Shaping a nanobody against a Paraburkholderia UbiC transcription regulator-associated domain-containing protein

Target sequence: MLCVRKTIWMDDAPIMHDTTYLSPDIGNEVVDEFGERFVVDALVRHSIHVTKTHLVIDAAPASAEVEEIFGIPNGYPMLRRLYRMVTSDPGITVYGVLQAPFDRLACTVDFP

Starting nanobody sequence: EVQLVESGGGLVQPGGSLRLSCVGSGRDYNLMRKGWYRQAPGQEPEFLARILRNDTLVYADSVKGRFTISRDLAKSTVYLQMDYLKPEDTAVYYCNAKLLGDPEEAWGQGTQVTVSS

Folding the sequences together gives this model.
Amino acid sequence: MLCVRKTIWMDDAPIMHDTTYLSPDIGNEVVDEFGERFVVDALVRHSIHVTKTHLVIDAAPASAEVEEIFGIPNGYPMLRRLYRMVTSDPGITVYGVLQAPFDRLACTVDFP
Amino acid sequence: EVQLVESGGGLVQPGGSLRLSCVGSGRDYNLMRKGWYRQAPGQEPEFLARILRNDTLVYADSVKGRFTISRDLAKSTVYLQMDYLKPEDTAVYYCNAKLLGDPEEAWGQGTQVTVSS
Repeated sequence: MLCVRKTIWMDDAPIMHDTTYLSPDIGNEVVDEFGERFVVDALVRHSIHVTKTHLVIDAAPASAEVEEIFGIPNGYPMLRRLYRMVTSDPGITVYGVLQAPFDRLACTVDFP
Repeated sequence: EVQLVESGGGLVQPGGSLRLSCVGSGRDYNLMRKGWYRQAPGQEPEFLARILRNDTLVYADSVKGRFTISRDLAKSTVYLQMDYLKPEDTAVYYCNAKLLGDPEEAWGQGTQVTVSS
């Protein structure tokens, strides 16, 4: 498995931190594109489509790494979005955790 | 042409730490993604870590939690912090850089890391 870590910034402040796990079978060309675009967008450019997404939204205390990234106190409450994506390639599943300090972001969901 | 020079290798006891440095220069250096690989005698090269232009970090599962890639833009330097070293980490460590879409990669000369009691 590869572990991909990315901090997302808005107005020169960190707002979210994403940790993604995926098979190295996805190829170096796809992984290198994560420097230019989001994971799903990189997958689509390589004809790999997400067919199902499983989400869990929860809260947990921040880890030391996340505390440093966001400049927050020890154990600060984090909003987390845990995801697992099944793709059109049966050998490729993408899963991970998106985190934000509880008071900097909210999750909204629109249903068709 | 991009030039890469590794340093910081050496002999360390199991459980110890080392920080490797890779100083880079050249016209395209700042546009390239940088990474670390290692090769033990008689084995294929192994990817360890990569830092992309947008500071996205990529780690192989074998070193997740023990190795940390970082950079100092002002010094044109990429680091590999290696903690909790094991005898299996004994290898020559190489710095690498590549432009997205370019088949050519730049490589340093390597620095030896030996983990032994």

The site on the target comprises Met1, a strand from Leu2 to Lys6, Tyr21 on another strand, helical residues between Asn28 and Gly35, and Glu36 in a loop. At the start, the nanobody's CDR2 pairs backbone to backbone with the first strand, while its arginines form salt bridges with target Asp32 and Glu36.

All structures and binding effects here come from calculation rather than experiment. Numbering is sequential along each chain, not by an antibody scheme. Every mutation is in the nanobody, and each mutant is compared with the parent sequence, the best design up to that point.

1. Is the target predicted to be bound less tightly after mutating leucine 100 to asparagine? No, more tightly. In CDR3, leucine rests against target Asp32 and Glu36. Asparagine keeps the Asp32 contact and hydrogen-bonds to its backbone, so a polar amide seems to suit this acidic patch better. This mutant becomes the parent sequence.

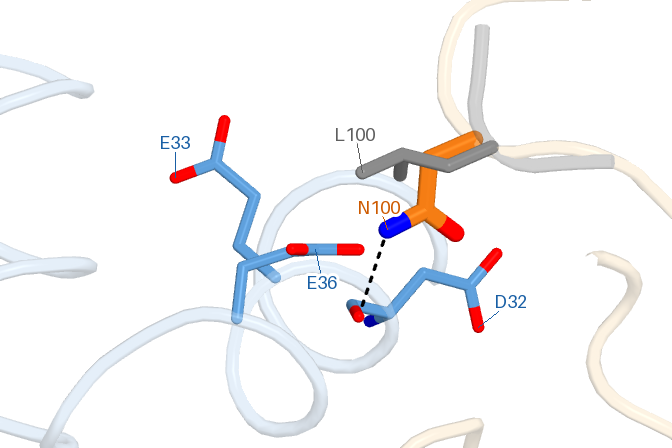
Leucine 100 to asparagine near target Asp32, Glu33 and Glu36, with the old side chain gray, the new one orange and target residues blue. The close-ups each come from a single predicted structure, whose polar contacts are dashed; the discussion ignores those that don't recur across predictions.

2. True or false: changing arginine 50 to threonine and asparagine 54 to serine would cost predicted binding? True, a great deal, and no reliable pose emerges. In the parent's CDR2, Arg50 forms a salt bridge with target Asp32, and Asn54 hydrogen-bonds to the backbone of target Phe34 and Gly35. Shorter side chains may miss these partners, but either mutation could be responsible.

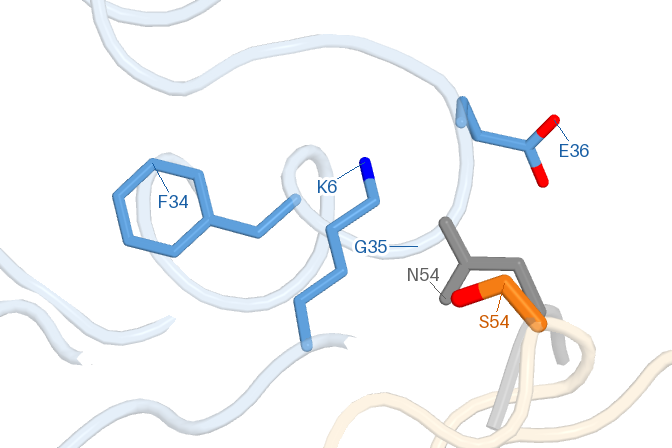
Asparagine 54 to serine, overlaid on the parent's pose, with target Lys6, Phe34, Gly35 and Glu36.

3. Is lysine 98 to arginine a gain, a loss or neutral for predicted binding? A large loss, with no dependable pose. Lys98 in CDR3 only grazes target Asp32, so its contacts do not explain this. Possibly a third arginine crowds the nanobody's Arg33 and Arg50, which already engage that aspartate.

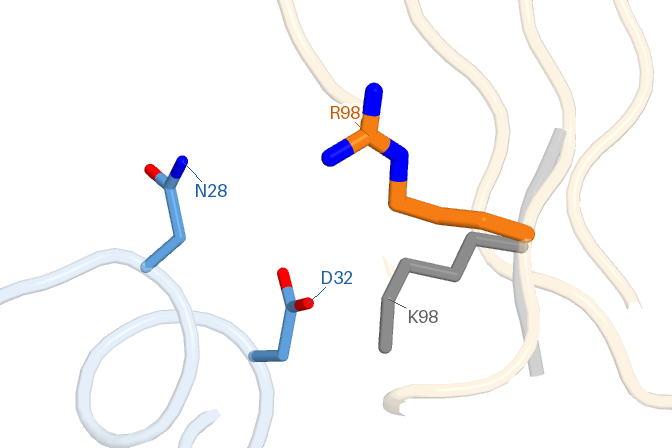
Lysine 98 to arginine, overlaid on the parent's pose, with target Asn28 and Asp32.

4. Will modelled binding weaken after arginine 53 to lysine and threonine 56 to valine? No, it strengthens. In CDR2, Lys53 lies against target Gly35 and Glu36 in place of arginine's salt bridge to Glu36. Threonine touches target Lys6, whereas valine also reaches Phe34 and Gly35. Trading a hydroxyl for a methyl plausibly suits the aromatic neighbor, though the mutations share the credit. Both carry forward, despite Asn54 and Asn100 each giving up a hydrogen bond.

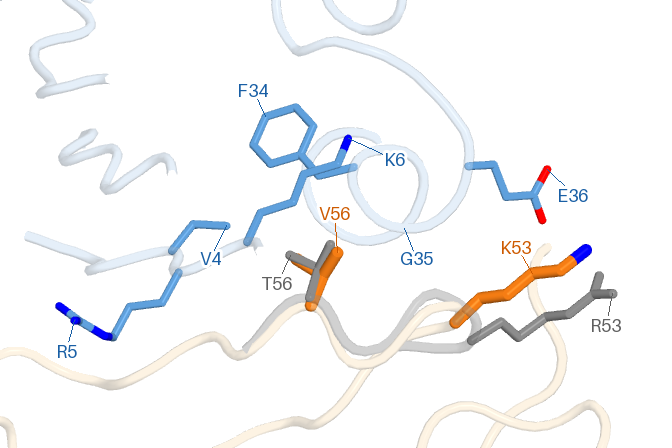
Threonine 56 to valine and arginine 53 to lysine, with target Lys6, Phe34, Gly35 and Glu36.

5. Is it true that arginine 33 to asparagine, lysine 53 to phenylalanine and aspartate 55 to glutamine would reduce predicted binding? True, sharply, and the pose becomes uncertain. Arg33 in CDR1 pairs with target Asp32, Lys53 lies beside target Glu36, and Asp55 merely brushes target Arg5. Removing positive charge near the acidic residues is a likely, but unisolated, cause.

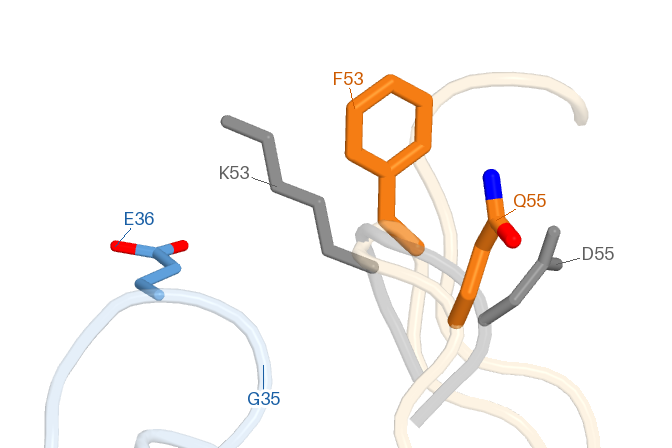
Lysine 53 to phenylalanine and aspartate 55 to glutamine, overlaid on the parent's pose, with target Gly35 and Glu36.

6. Does valine 58 to leucine count as a gain, a loss or neutral in computed binding? A large loss. Valine in CDR2 nestles among target Leu2, Val4 and Val31, and leucine loses the Val4 contact. Both are hydrophobic, so shape probably matters: this patch appears to fit a short, beta-branched side chain.

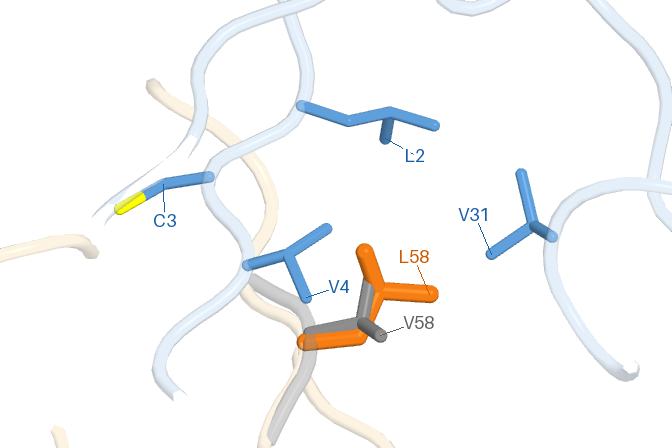
Valine 58 to leucine among target Leu2, Cys3, Val4 and Val31.

7. Should we expect looser binding after arginine 33 to tyrosine and asparagine 54 to arginine? Yes, it is predicted to be looser. Tyr33 still touches target Asp32 and hydrogen-bonds to Glu36, but cannot form a salt bridge; the nanobody's Lys98 makes one instead. Arg54 keeps the hydrogen bond to target Gly35's backbone. Val58 loses contact with target Leu2, which may contribute.

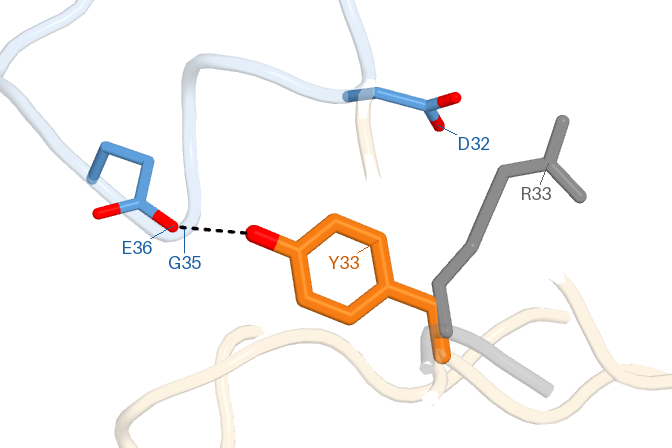
Arginine 33 to tyrosine with target Asp32, Gly35 and Glu36.

8. True or false: arginine 50 to histidine with leucine 52 to aspartate would give up predicted binding? True, much of it, leaving no trustworthy pose. Arg50 bonds to target Asn28 and Asp32, and Leu52 in CDR2 rests on target Asp32 and Gly35. Histidine is shorter and mostly neutral, while the new aspartate probably repels Asp32.

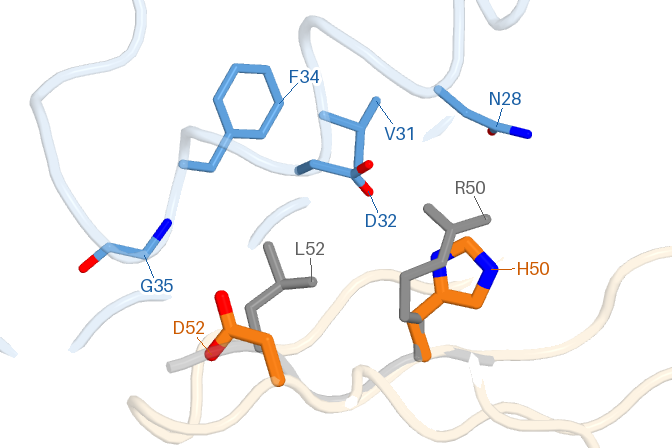
Leucine 52 to aspartate and arginine 50 to histidine, with target Asn28, Val31, Asp32, Phe34 and Gly35.

9. How would you class arginine 33 to serine with valine 56 to isoleucine: gain, loss or neutral? A large predicted loss, without a settled pose. Serine cannot reproduce the salt bridge to target Asp32, and isoleucine may overfill valine's place by target Lys6, Phe34 and Gly35. The effects cannot be separated.

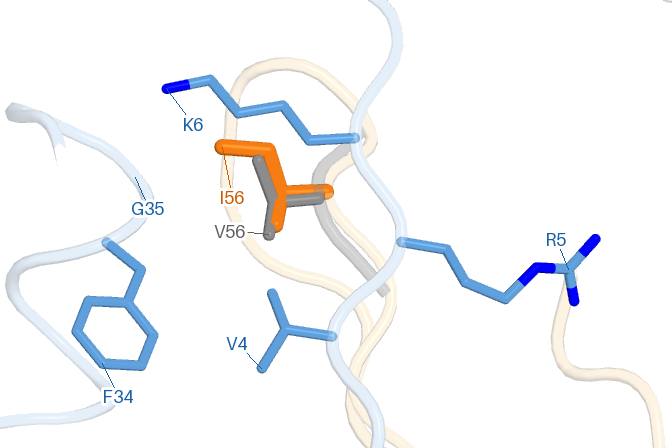
Valine 56 to isoleucine with target Val4, Arg5, Lys6, Phe34 and Gly35.

10. Will the target be held less tightly after lysine 53 to leucine? No, about equally tightly in the prediction. Leucine covers target Gly35 and Glu36 as lysine does, suggesting that charge is optional here. Asn100 regains its hydrogen bond while Val56 loses target Phe34. The parent sequence keeps lysine.

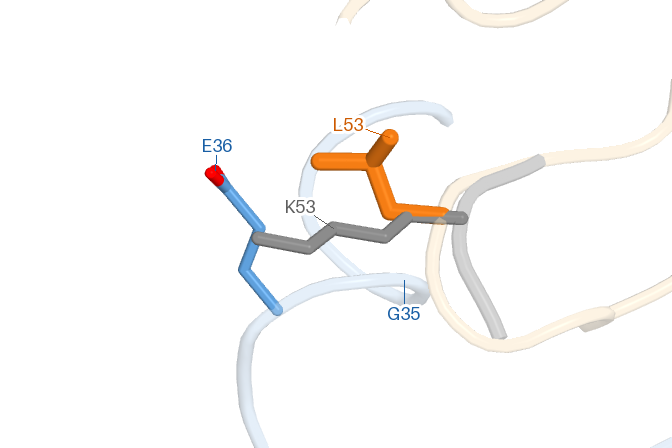
Lysine 53 to leucine beside target Gly35 and Glu36.

11. Is it true that methionine 32 to threonine, arginine 33 to serine and lysine 98 to arginine would cost predicted binding? False; the mutant is predicted to gain. Ser33 only skims target Asp32, but Arg98 takes over the salt bridge and also hydrogen-bonds to target Asn28, where Lys98 has no steady contact. Nanobody position 32 makes no lasting contact either way. Since Arg98 fares badly alongside Arg33 in mutant 3, serine probably makes room for it, though Thr32 may contribute. All three mutations enter the parent sequence.

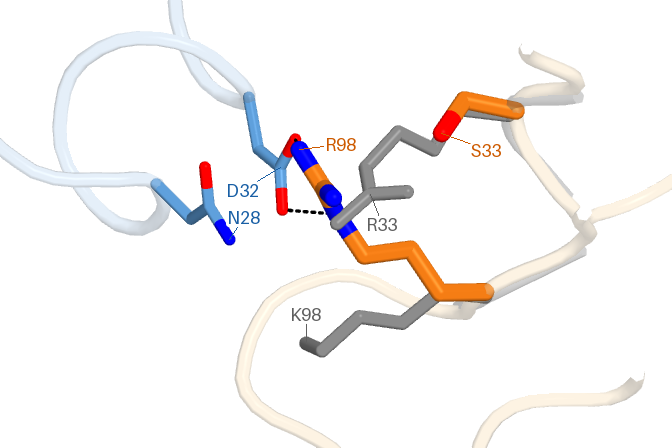
Lysine 98 to arginine and arginine 33 to serine, with target Asn28 and Asp32.

12. Is valine 56 to leucine with tyrosine 59 to phenylalanine a gain, a loss or neutral? A large loss of modelled binding. Leu56 exchanges target Gly35 for Val4. Phe59 in CDR2 preserves tyrosine's backbone pairing with target Cys3 and its contact with Arg5, but framework Lys64 comes away from target Tyr21. Either the added bulk or the missing hydroxyl could matter.

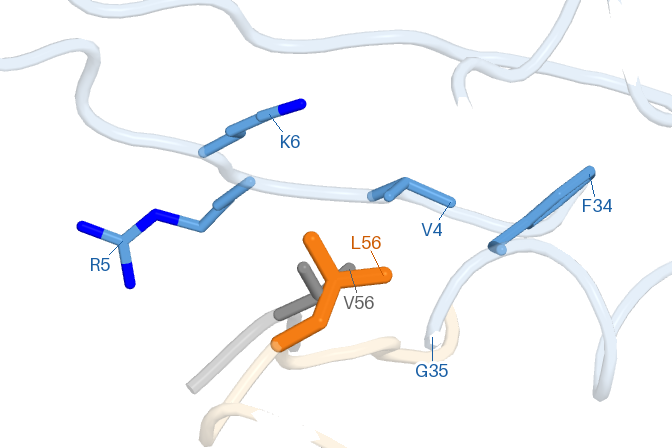
Valine 56 to leucine with target Val4, Arg5, Lys6, Phe34 and Gly35.

13. Does predicted binding loosen after valine 56 to glycine and tyrosine 59 to arginine? Yes, greatly. Glycine leaves target Phe34 and Gly35 without valine's packing. Arg59 keeps the backbone pairing with target Cys3, but puts a positive charge close to target Arg5, where tyrosine offers a ring. Lost packing and repulsion probably both count.

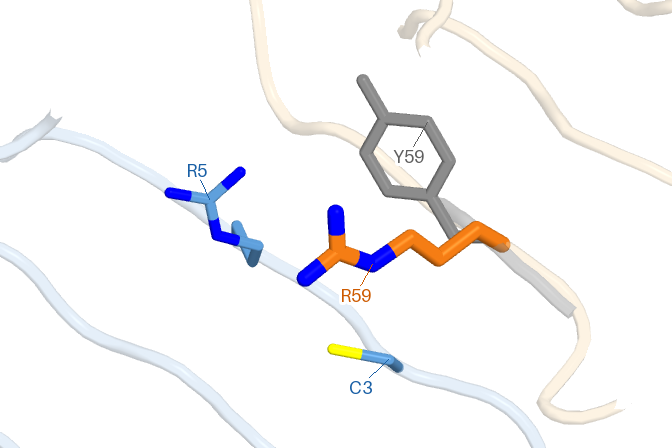
Tyrosine 59 to arginine beside target Cys3 and Arg5.

14. True or false: arginine 50 to leucine, leucine 52 to alanine and leucine 57 to isoleucine would sacrifice predicted binding? True, heavily, and no convincing pose is found. Arg50 now has only marginal contact with target Asp32, but Leu52 covers target Phe34 and Gly35, which alanine may be too small to do. Leu57 pairs with target Arg5 through its backbone, so the contacts say little about isoleucine.

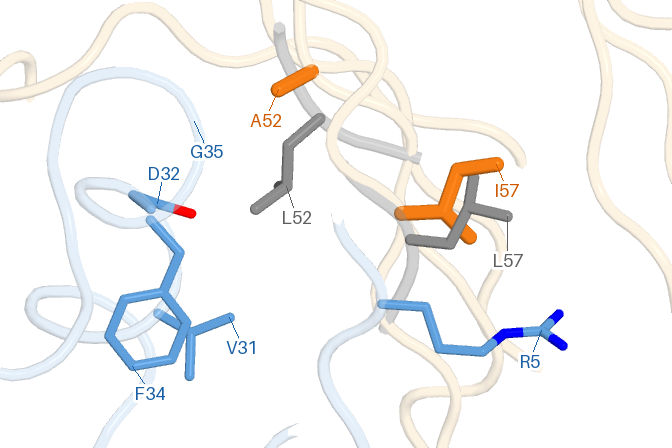
Leucine 57 to isoleucine and leucine 52 to alanine, with target Arg5, Val31, Asp32, Phe34 and Gly35.

15. Do lysine 53 to arginine and valine 56 to threonine amount to a gain, a loss or no change? A loss of predicted binding. Lys53, which in this parent forms a salt bridge with target Glu36, gives way to an arginine with no steady contact. Thr56 keeps only target Lys6. Asn54's renewed contacts apparently do not compensate, and this reversal agrees with mutant 4.

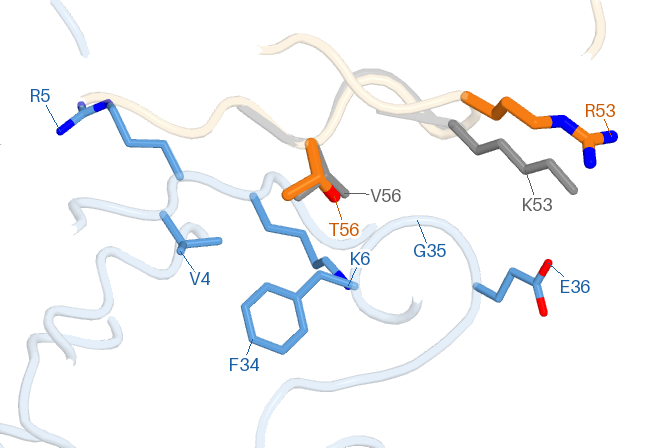
Valine 56 to threonine and lysine 53 to arginine, with target Lys6, Phe34, Gly35 and Glu36.

16. Is a weaker hold predicted after serine 33 to arginine, valine 58 to phenylalanine and arginine 98 to lysine? Yes, far weaker, with no reliable pose. The mutant gives up Arg98, which bonds to target Asn28 and Asp32. Yet Arg33 with Lys98 supports a pose in earlier parents, so suspicion falls on Phe58, probably too bulky for target Leu2, Val4 and Val31.

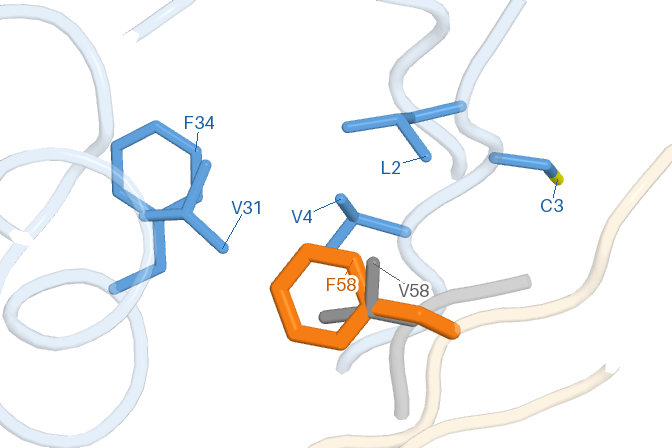
Valine 58 to phenylalanine among target Leu2, Cys3, Val4, Val31 and Phe34.

17. Is it true that arginine 50 to lysine, valine 56 to serine and asparagine 100 to serine would lower computed binding? True, substantially. Lys50 gains a salt bridge to target Asp32, and Ser33 a hydrogen bond. However, the new serines only brush target Lys6, Phe34 and Asp32, where valine and asparagine sit closely, and Arg98 loses its hydrogen bond to target Asn28. The new polar bonds seem unable to offset this.

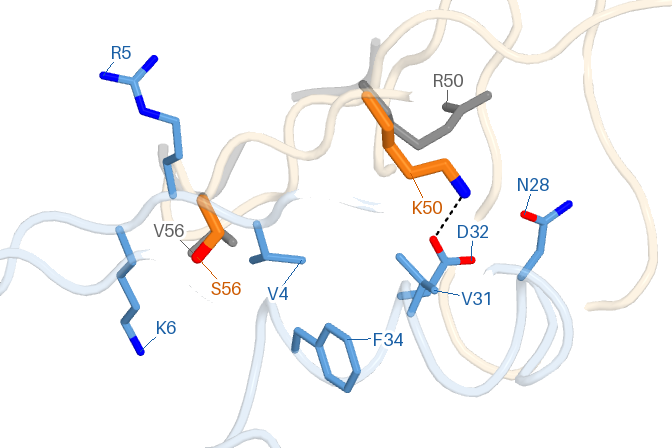
Valine 56 to serine and arginine 50 to lysine, with target Lys6, Asn28, Asp32 and Phe34.

The best design is mutant 11, which carries Thr32, Ser33, Lys53, Val56, Arg98 and Asn100. It is predicted to bind far better than the starting nanobody, with a confidently modelled interface.

Final nanobody sequence: EVQLVESGGGLVQPGGSLRLSCVGSGRDYNLTSKGWYRQAPGQEPEFLARILKNDVLVYADSVKGRFTISRDLAKSTVYLQMDYLKPEDTAVYYCNARLNGDPEEAWGQGTQVTVSS

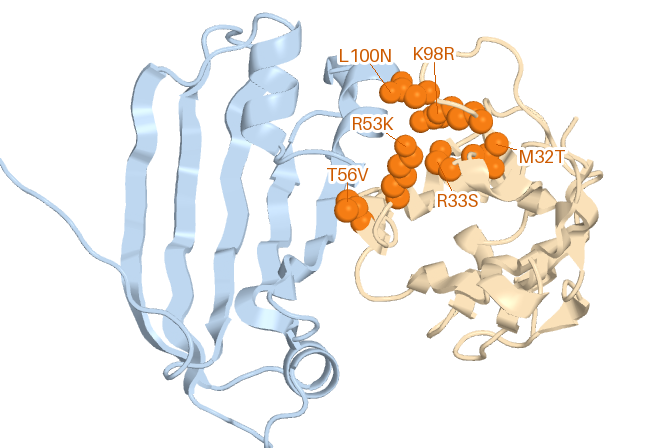
The whole final complex, with the target pale blue, the nanobody pale orange and side chains that differ from the start as orange spheres.

The predictions favor a binder that pairs its backbone with the target's Met1, Cys3 and Arg5, as Asp61, Tyr59 and Leu57 do, supported by Phe47 on target Leu2 and Lys64 on target Tyr21. They favor closely fitted hydrophobic side chains alongside: Val58 against target Leu2, Val4 and Val31, and Val56 and Leu52 over target Phe34 and Gly35. At the acidic patch, they prefer Arg98 reaching target Asn28 and Asp32, with a small residue at 33 and asparagine at 100. Position 53 accepts lysine or leucine. Arg50 and Asn54 are best kept, although neither is changed alone.

The predictions discourage larger side chains at 58 and, less certainly because other mutations accompany them, departures from valine at 56, an acid near target Asp32 and a positive charge near target Arg5. They also disfavor arginines at both 33 and 98, or at neither.